# Mutating a nanobody against mRNA interferase RelE/StbE

Target, mRNA interferase RelE/StbE from Eubacteriales: MREVDAVRYSKAAQKFIKKQDAKERNRIKKAIEDNLKHVPATGDIKPLAGFFDGRKRLQIGSIRIIFKYDKDNHLLILSILDIGNRGDIYK

Starting nanobody (both chains are numbered sequentially): QVQLVESGGGLVQAGDSLRLSCAASGRTSRVQQLGWFRQAPGKERERVASIDVRGSITDYADSVKGRFTISRDNAKRTLYLQMNTLKPEDTAVYYCAAAFSSNRKYWGQGTQVTVSS

Modelled complex:
């Protein structure tokens, strides 16, 4: 199991997080730390159809986190591409 | 059904720039991601760049990051690839591609880019 070297958040993900109260922001943060900041990822994960880049989603209750891993000069990067409520994204 | 037609390829010298275009026609409403791929002789086709239709998230292969830029013009239904600081290693047939929510993929016929030293 390898820890990621950095996390990058899309503008859409940042916007969603800012709209949440502190409890939900902490829940999202903990889910990312516990499940995604290492390879292989853990949790309720499925690949997303209709993309060329191998992105996946992590489901946490009503929240869906869209992510992928990238490499940059030997660094393993977790990219958080989108966060939203189930049914509001990638229906 | 969607049709993708690439243009703008050609022979250029190392260090030159080139802009590829891809015109999309047909039913594009369910396209989720657009991309550029390339295939050099004797190699497998590789993803060069992609752009999400919703949210405009872009992604690039490491070999082109910082040199190539993918973009869209929604009014013209056109996808672009701006290729700066071209290297001989960029020589390939470049393909426009679309991925649908159904996971169906469509490909253009390709345009040749040749970069001489």
């Amino acid at each position: 199991m390898r820890e990621v070297d950095a996390v990058r958040y899309s503008k859409a993900a940042q916007k969603f997080i800012k709209k949440q109260d502190a409890k939900e922001r902490n829940r999202i943060k903990k889910a990312i730390e516990d499940n995604l900041k290492h390879v292989p990822a853990t949790g309720d994960i499925k690949p997303l159809a209709g993309f060329f880049d191998g992105r996946k989603r992590l489901q946490i209750g009503s929240i869906r986190i869209i992510f992928k891993y990238d490499k940059d000069n030997h660094l393993l990067i977790l990219s958080i591409l989108d966060i939203g409520n189930r049914g509001d994204i990638y229906k | 059904q969607v049709q993708l037609v690439e243009s703008g390829g050609g022979l250029v010298q190392a260090g030159d720039s080139l802009r590829l275009s891809c015109a999309a026609s047909g039913r594009t409403s369910r396209v989720q991601q657009l991309g550029w791929f390339r295939q050099a002789p004797g190699k497998e086709r590789e993803r060069v760049a992609s752009i999400d239709v919703r949210g405009s998230i872009t992604d690039y292969a490491d070999s082109v990051k910082g040199r190539f830029t993918i973009s869209r013009d929604n009014a013209k239904r056109t996808l672009y690839l701006q290729m700066n600081t071209l290297k001989p290693e960029d020589t390939a047939v470049y393909y426009c591609a679309a991925a649908f929510s159904s996971n169906r993929k469509y490909w253009g016929q390709g345009t040749q880019v040749t970069v001489s030293s």

Nothing here was measured: all structures and effects on binding are computed predictions.

Candidate 1. Problem: I57, in the binder's CDR2, rests against target L81. Does I57L leave the predicted affinity intact? Solution: Predicted affinity actually increases, and this becomes the parent sequence. Leucine keeps the L81 contact, while binder R54 gains a salt bridge to target D82. Moving the side chain's branch away from the backbone may help the loop settle.

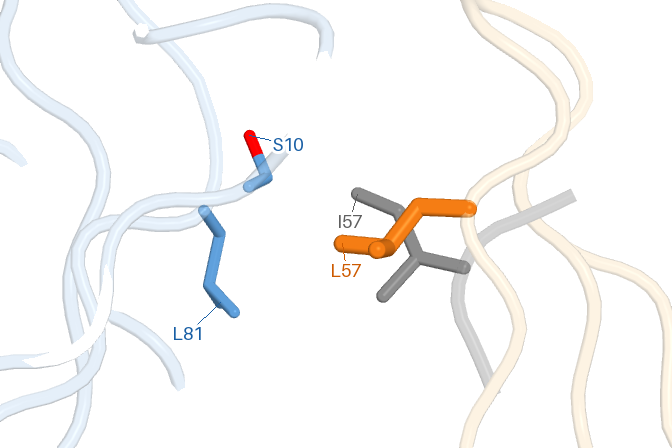
I57L near target S10 and L81, with the old side chain gray, the new one orange and target residues blue. Throughout, dashed lines are the polar contacts of just the one model drawn; only those that persist from model to model count as bonds in the text.

Candidate 2. Problem: K105, in CDR3, lies against target F52. True or false: K105R would boost predicted affinity. Solution: False; it falls sharply, and the mutation is dropped. Arginine keeps the F52 contact and hydrogen-bonds to the target's F51 backbone, but binder Q32 loses its hydrogen bond to target A49 and binder W107 leaves F52. In this setting, the larger charged group may displace its neighbours.

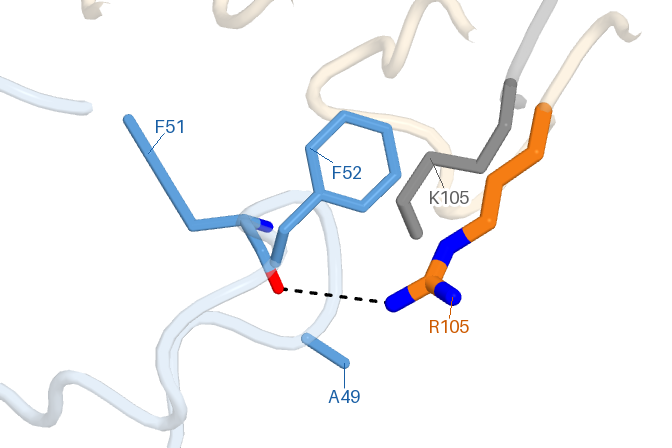
K105R with target A49, F51 and F52.

Candidate 3. Problem: G55, in CDR2, makes no lasting target contact. How would you characterise the impact of G55L on the modelled bound state? Solution: It is strongly destabilised, so the parent sequence stands. Leucine reaches target L81 and D82, but binder R54 loses contact with target I89. The added bulk may disturb R54 as this parent sequence positions it.

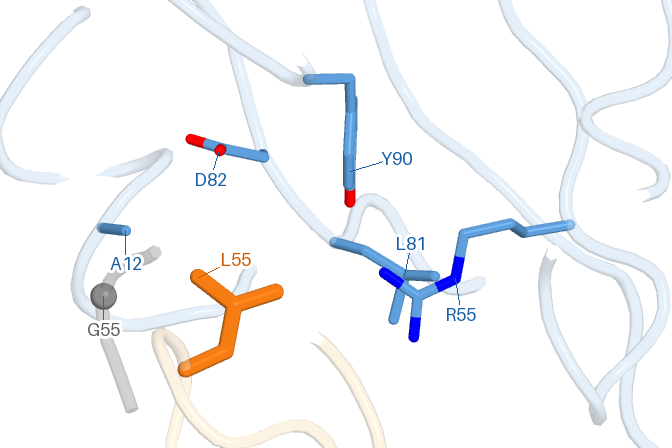
G55L with target A12, R55, L81, D82 and Y90.

Candidate 4. Problem: R54, in CDR2, forms a salt bridge with target D82, hydrogen-bonds to the D88 backbone and touches I89. Rate R54I: helps, hurts, or neutral? Solution: It hurts predicted binding badly and is discarded. The model finds no reliable placement for the binder, probably because isoleucine lacks arginine's reach, charge and side-chain hydrogen-bond donors.

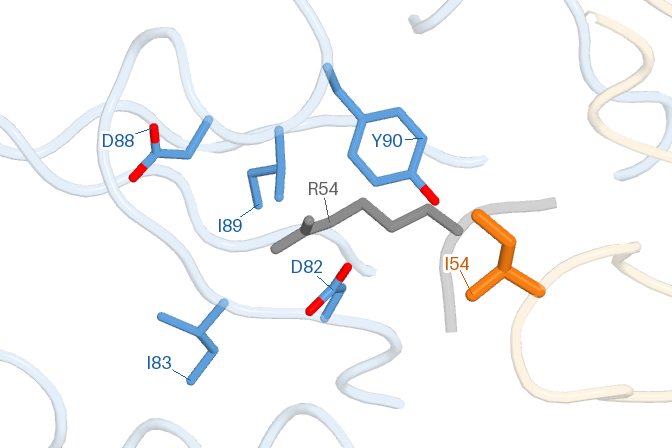
R54I with target D82, I83, D88, I89 and Y90.

Candidate 5. Problem: N103, in CDR3, touches target A49 and hydrogen-bonds to the G50 backbone. How does N103Y alter the way the binder recognises the target? Solution: Predicted recognition worsens greatly, so N103 stays. Tyrosine only grazes G50, binder Q32 loses its bond to A49, and binder A99 parts from G50. The ring seems too large to sit close to this target loop.

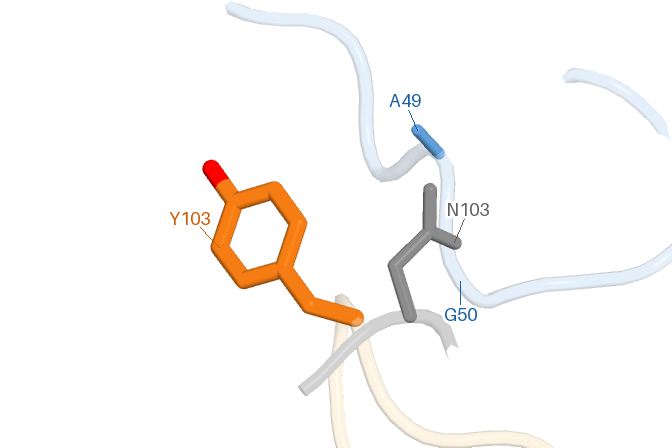
N103Y with target A49 and G50.

Candidate 6. Problem: Binder R54 engages target D82, D88 and I89, binder L57 meets L81, and binder N103 holds A49 and G50. Assess whether R54F, L57I and N103S together damage binding. Solution: They do; predicted binding suffers heavily, and none is kept. No dependable complex emerges. Losing R54 is a plausible cause given candidate 4, but the three effects cannot be separated.

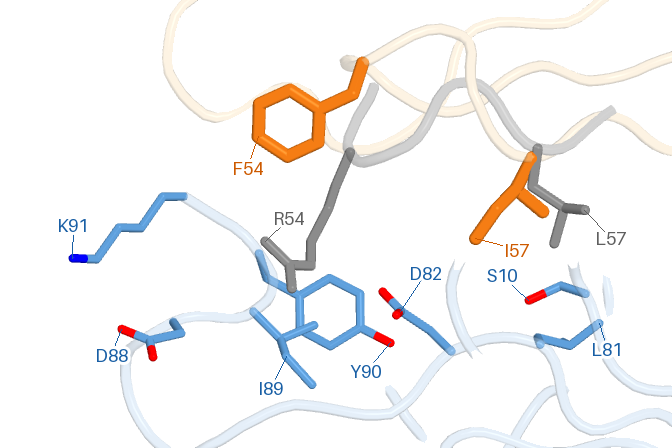
R54F and L57I, overlaid on the parent sequence's pose, near target L81, D82, D88, I89 and Y90.

Candidate 7. Problem: D59, in CDR2, forms a salt bridge with target K68 but also sits near the like charge of target D53. Does D59N leave the predicted affinity intact? Solution: No, it drops steeply, and D59 stays. Asparagine holds no steady contact, and binder N103 loses its bond to target G50. Since the two side chains are similar in size, the attraction to K68 probably outweighs the nearby repulsion.

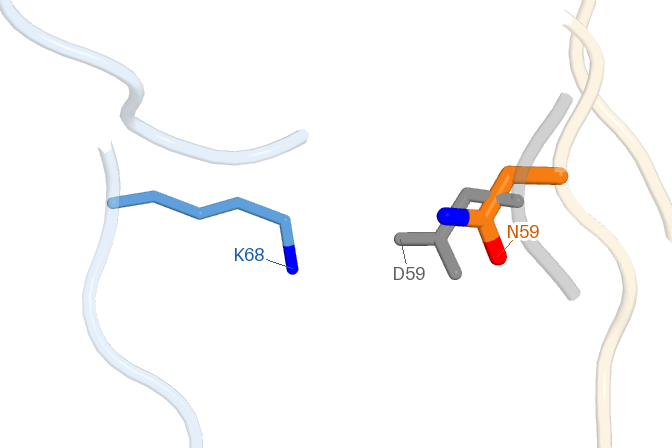
D59N with target K68.

Candidate 8. Problem: Q32, in CDR1, hydrogen-bonds to the target's A49 backbone and lies against G50, F51 and Y90. True or false: Q32R would boost predicted affinity. Solution: True, it goes up, and R32 enters the parent sequence. The contacts are the same, so they do not explain the gain. Arginine's long chain and flat, charged tip may simply suit the aromatic neighbours better.

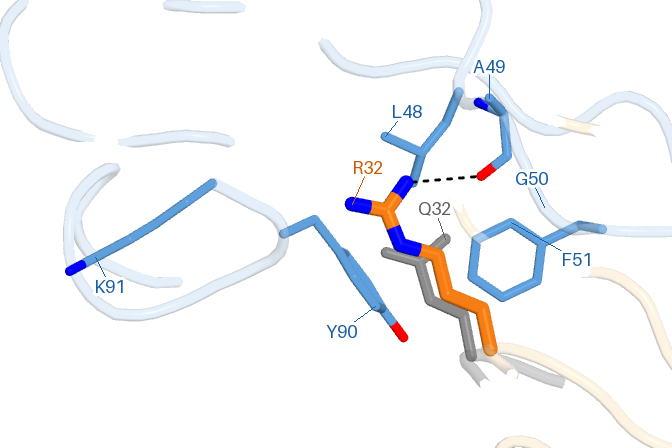
Q32R with target A49, G50, F51 and Y90.

Candidate 9. Problem: In CDR1, Q33 touches target F51 and F52 and hydrogen-bonds to the F52 backbone. Binder G55 has no stable partner, and F100 in CDR3 only brushes target A49 and G50. How would you characterise the joint impact of Q33D, G55L and F100L on the modelled bound state? Solution: It is stabilised, and all three are carried forward. D33 and L100 repeat their predecessors' contacts, while L55 meets target A12 and D82, rather than L81 and D82 as in candidate 3. Binder R54 trades its hydrogen bond to target D88 for one to Y90. Binder R47 gains contact with target F52 as W107 loses it, and binder D59 now touches target D53. A small shift of the interface may accommodate L55, though this candidate cannot assign credit to any one mutation.

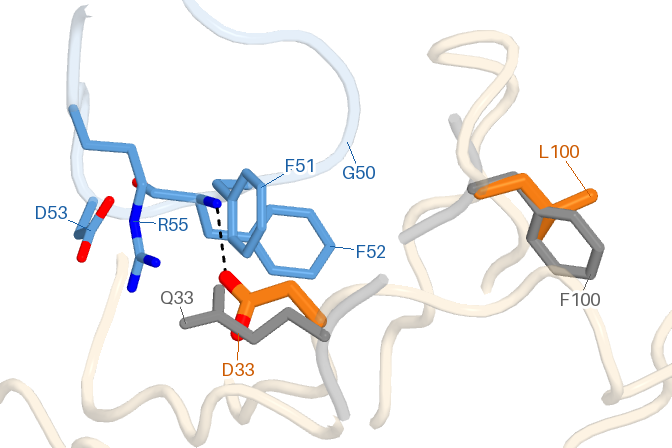
Q33D and F100L with target G50, F51, F52, D53 and R55.

Candidate 10. Problem: Binder D33 lies against target F51 and F52 and hydrogen-bonds to the F52 backbone. Rate D33I: helps, hurts, or neutral? Solution: It hurts predicted binding severely and is rejected. The binder can no longer be placed with confidence. Despite the aromatic surroundings, this position appears to need a polar group for the backbone bond, which glutamine and aspartate both supply.

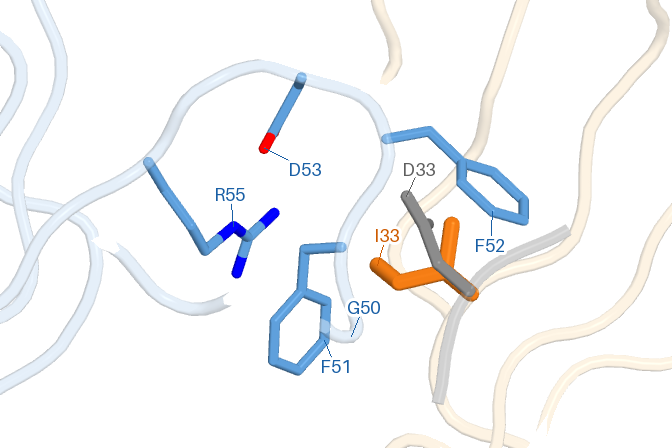
D33I with target G50, F51, F52, D53 and R55.

Candidate 11. Problem: Binder K105 still rests on target F52. How does K105R alter recognition in the present parent sequence? Solution: Predicted recognition is essentially unchanged, and K105 stays. Arginine touches F52 without the F51 bond or the neighbouring losses of candidate 2. Its earlier cost apparently depended on the surrounding residues, and it helps in neither setting.

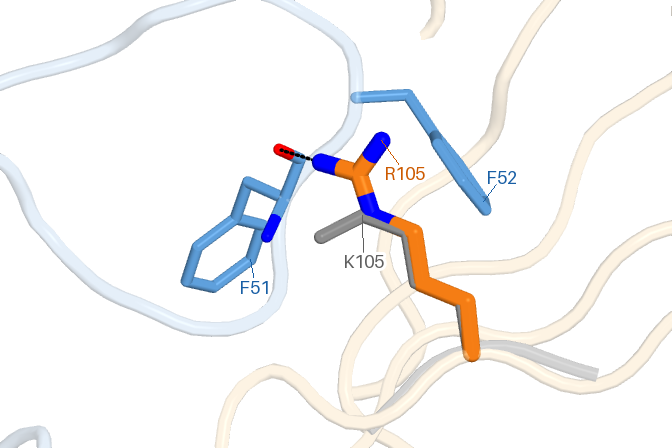
K105R with target F51 and F52.

Candidate 12. Problem: S50, in CDR2, touches target F52. Assess whether S50T damages binding. Solution: It doesn't; predicted binding is about level, and the parent sequence is retained. Threonine keeps the F52 contact, although binder R47 leaves F52, binder R54 loses its bond to target Y90, and binder D59 no longer touches target D53. An extra methyl group seems tolerable, and those contacts may be secondary.

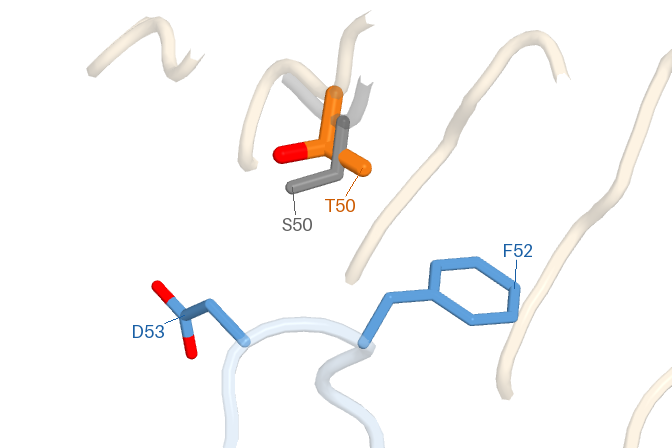
S50T with target F52 and D53.

Candidate 13. Problem: Binder R32 engages target A49, G50, F51 and Y90, binder D33 holds F51 and F52, and binder L55 meets A12 and D82. Do R32Q, D33E and L55G together leave the predicted affinity intact? Solution: No, it drops sharply, and the set is discarded. The model gives no trustworthy arrangement of the pair. Undoing the R32 gain may contribute, as may the longer acid or the missing leucine, but none is isolated here.

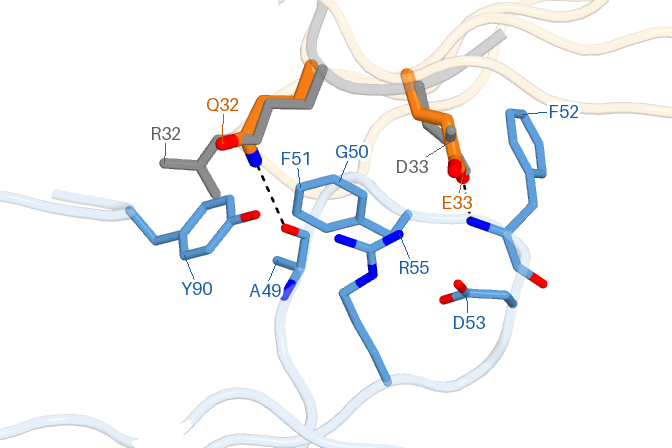
D33E and R32Q with target A49, G50, F51, F52, D53, R55 and Y90.

Candidate 14. Problem: L55, in CDR2, sits against target A12 and D82. True or false: L55G alone would boost predicted affinity. Solution: False; it goes down a long way, so L55 stays. Glycine makes no persistent contact, and binder R54 loses its bond to target Y90, while binder R47 gains one to the target's F52 backbone. Candidate 12 lost the Y90 bond without evident cost, so the missing leucine packing is the likelier cause. Leucine is valuable here yet harmful in candidate 3, which suggests that it depends on the mutations made since.

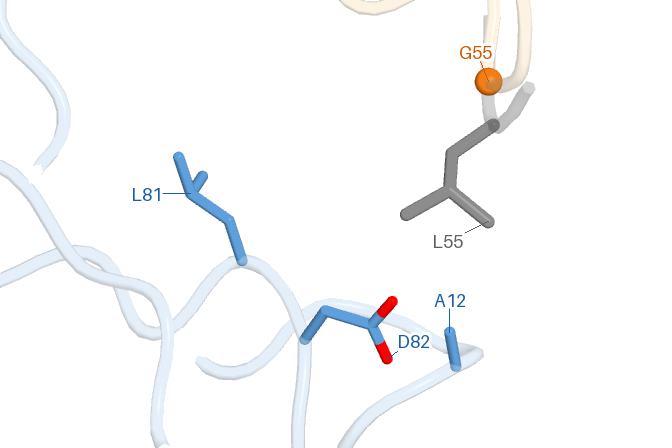
L55G with target A12, L81 and D82.

Candidate 15. Problem: L34, in CDR1, makes only glancing contact with target F52. How would you characterise the impact of L34F on the modelled bound state? Solution: It is practically unaltered, and L34 is kept. Phenylalanine is just as marginal a partner for F52, probably because this side chain points mostly into the nanobody.

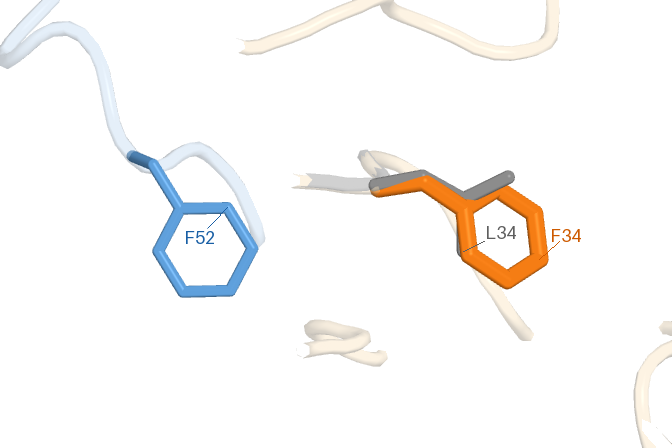
L34F with target F52.

Candidate 16. Problem: G35 in CDR1 skims target F52, binder S50 touches it, and binder L57 meets target L81. Rate G35K, S50I and L57F together: helps, hurts, or neutral? Solution: The set hurts predicted binding greatly and is dropped. No convincing complex forms in the model. All three add bulk, two of them beside F52, so crowding is plausible, though no single mutation can be blamed.

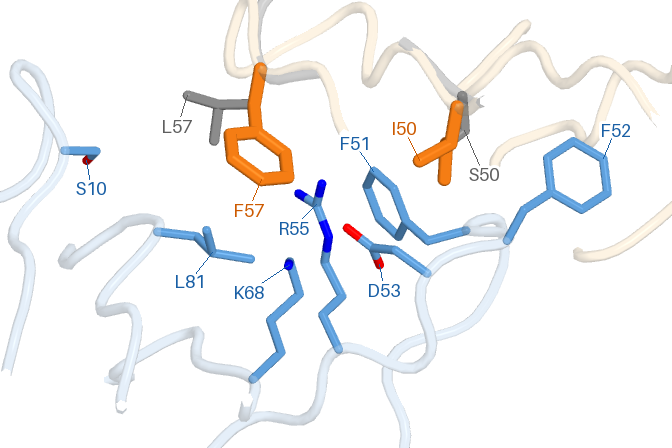
L57F and S50I, overlaid on the parent sequence's pose, near target F51, F52, D53, K68 and L81.

Candidate 17. Problem: Binder D33 holds target F51 and F52, binder L34 grazes F52, and A99 in CDR3 fits against target G50 and F52. How do D33F, L34W and A99L together alter recognition? Solution: Predicted recognition becomes much worse, and none is adopted. The binder's position is left uncertain. Losing the polar group at 33 echoes candidate 10, and the larger side chains may also crowd F52, but their shares are unknown.

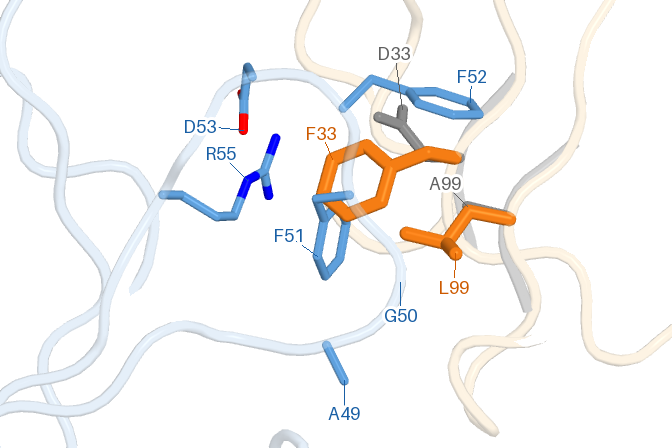
D33F and A99L, overlaid on the parent sequence's pose, near target A49, G50, F51 and F52.

Candidate 18. Problem: D52, in CDR2, touches target F51 and forms a salt bridge with target R55. Binder D33 holds target F51 and F52, and binder L57 meets L81. Assess whether D33Y, D52A and L57I together damage binding. Solution: They do; predicted binding suffers badly, and the parent sequence stands. No reliable binding geometry is found. The set removes a salt bridge, puts a ring at 33 and reverses candidate 1, any of which could contribute.

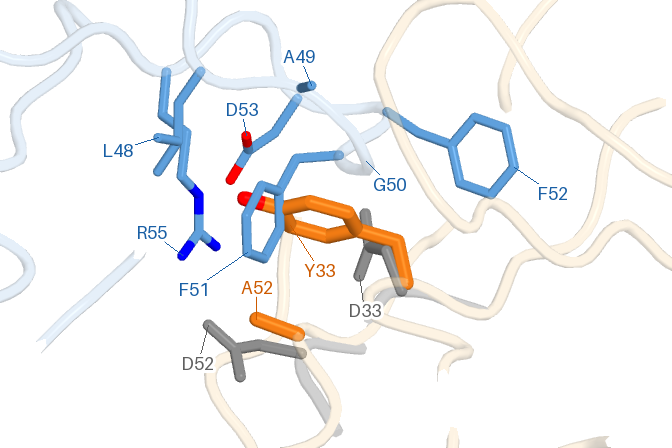
D33Y and D52A, overlaid on the parent sequence's pose, near target F51, F52, D53 and R55.

The best design is candidate 9, which carries Q32R, Q33D, G55L, I57L and F100L. It is predicted to bind far better than the starting nanobody, with a confidently modelled interface.

Final sequence: QVQLVESGGGLVQAGDSLRLSCAASGRTSRVRDLGWFRQAPGKERERVASIDVRLSLTDYADSVKGRFTISRDNAKRTLYLQMNTLKPEDTAVYYCAAALSSNRKYWGQGTQVTVSS

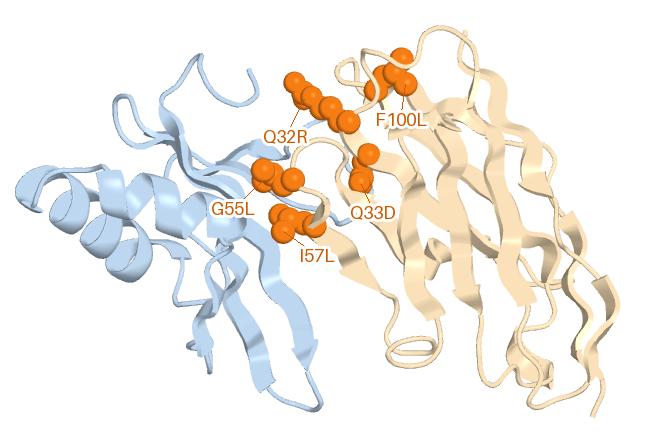
The final complex, with the target pale blue, the binder pale orange and side chains that differ from the start as orange spheres.

The predictions favor a binder that surrounds the target loop from A49 to F52. Target F52 is the centre, contacted by binder D33, F37, R47, S50, A97, A99 and K105. The loop's backbone calls for polar partners: arginine at binder position 32 for A49, asparagine at 103 for G50, and aspartate at 33 for F52, where glutamine also makes the bond.

Around that loop, the predictions favor complementary charges: binder R54 with target D82, binder D59 with target K68, and binder D52 with target R55, although D52 was never changed alone. Leucine suits binder position 57 against target L81. It also suits position 55 against target A12 and D82, but was favored there only alongside R32, D33 and L100.

The changes to avoid, on these predictions, are removing the charge at binder 54 or 59, placing a hydrophobic residue at 33 or a large ring at 103, and enlarging several residues around target F52 at once. Modest changes at binder 34, 50 and 105 appear tolerated in the final design but bring no predicted gain.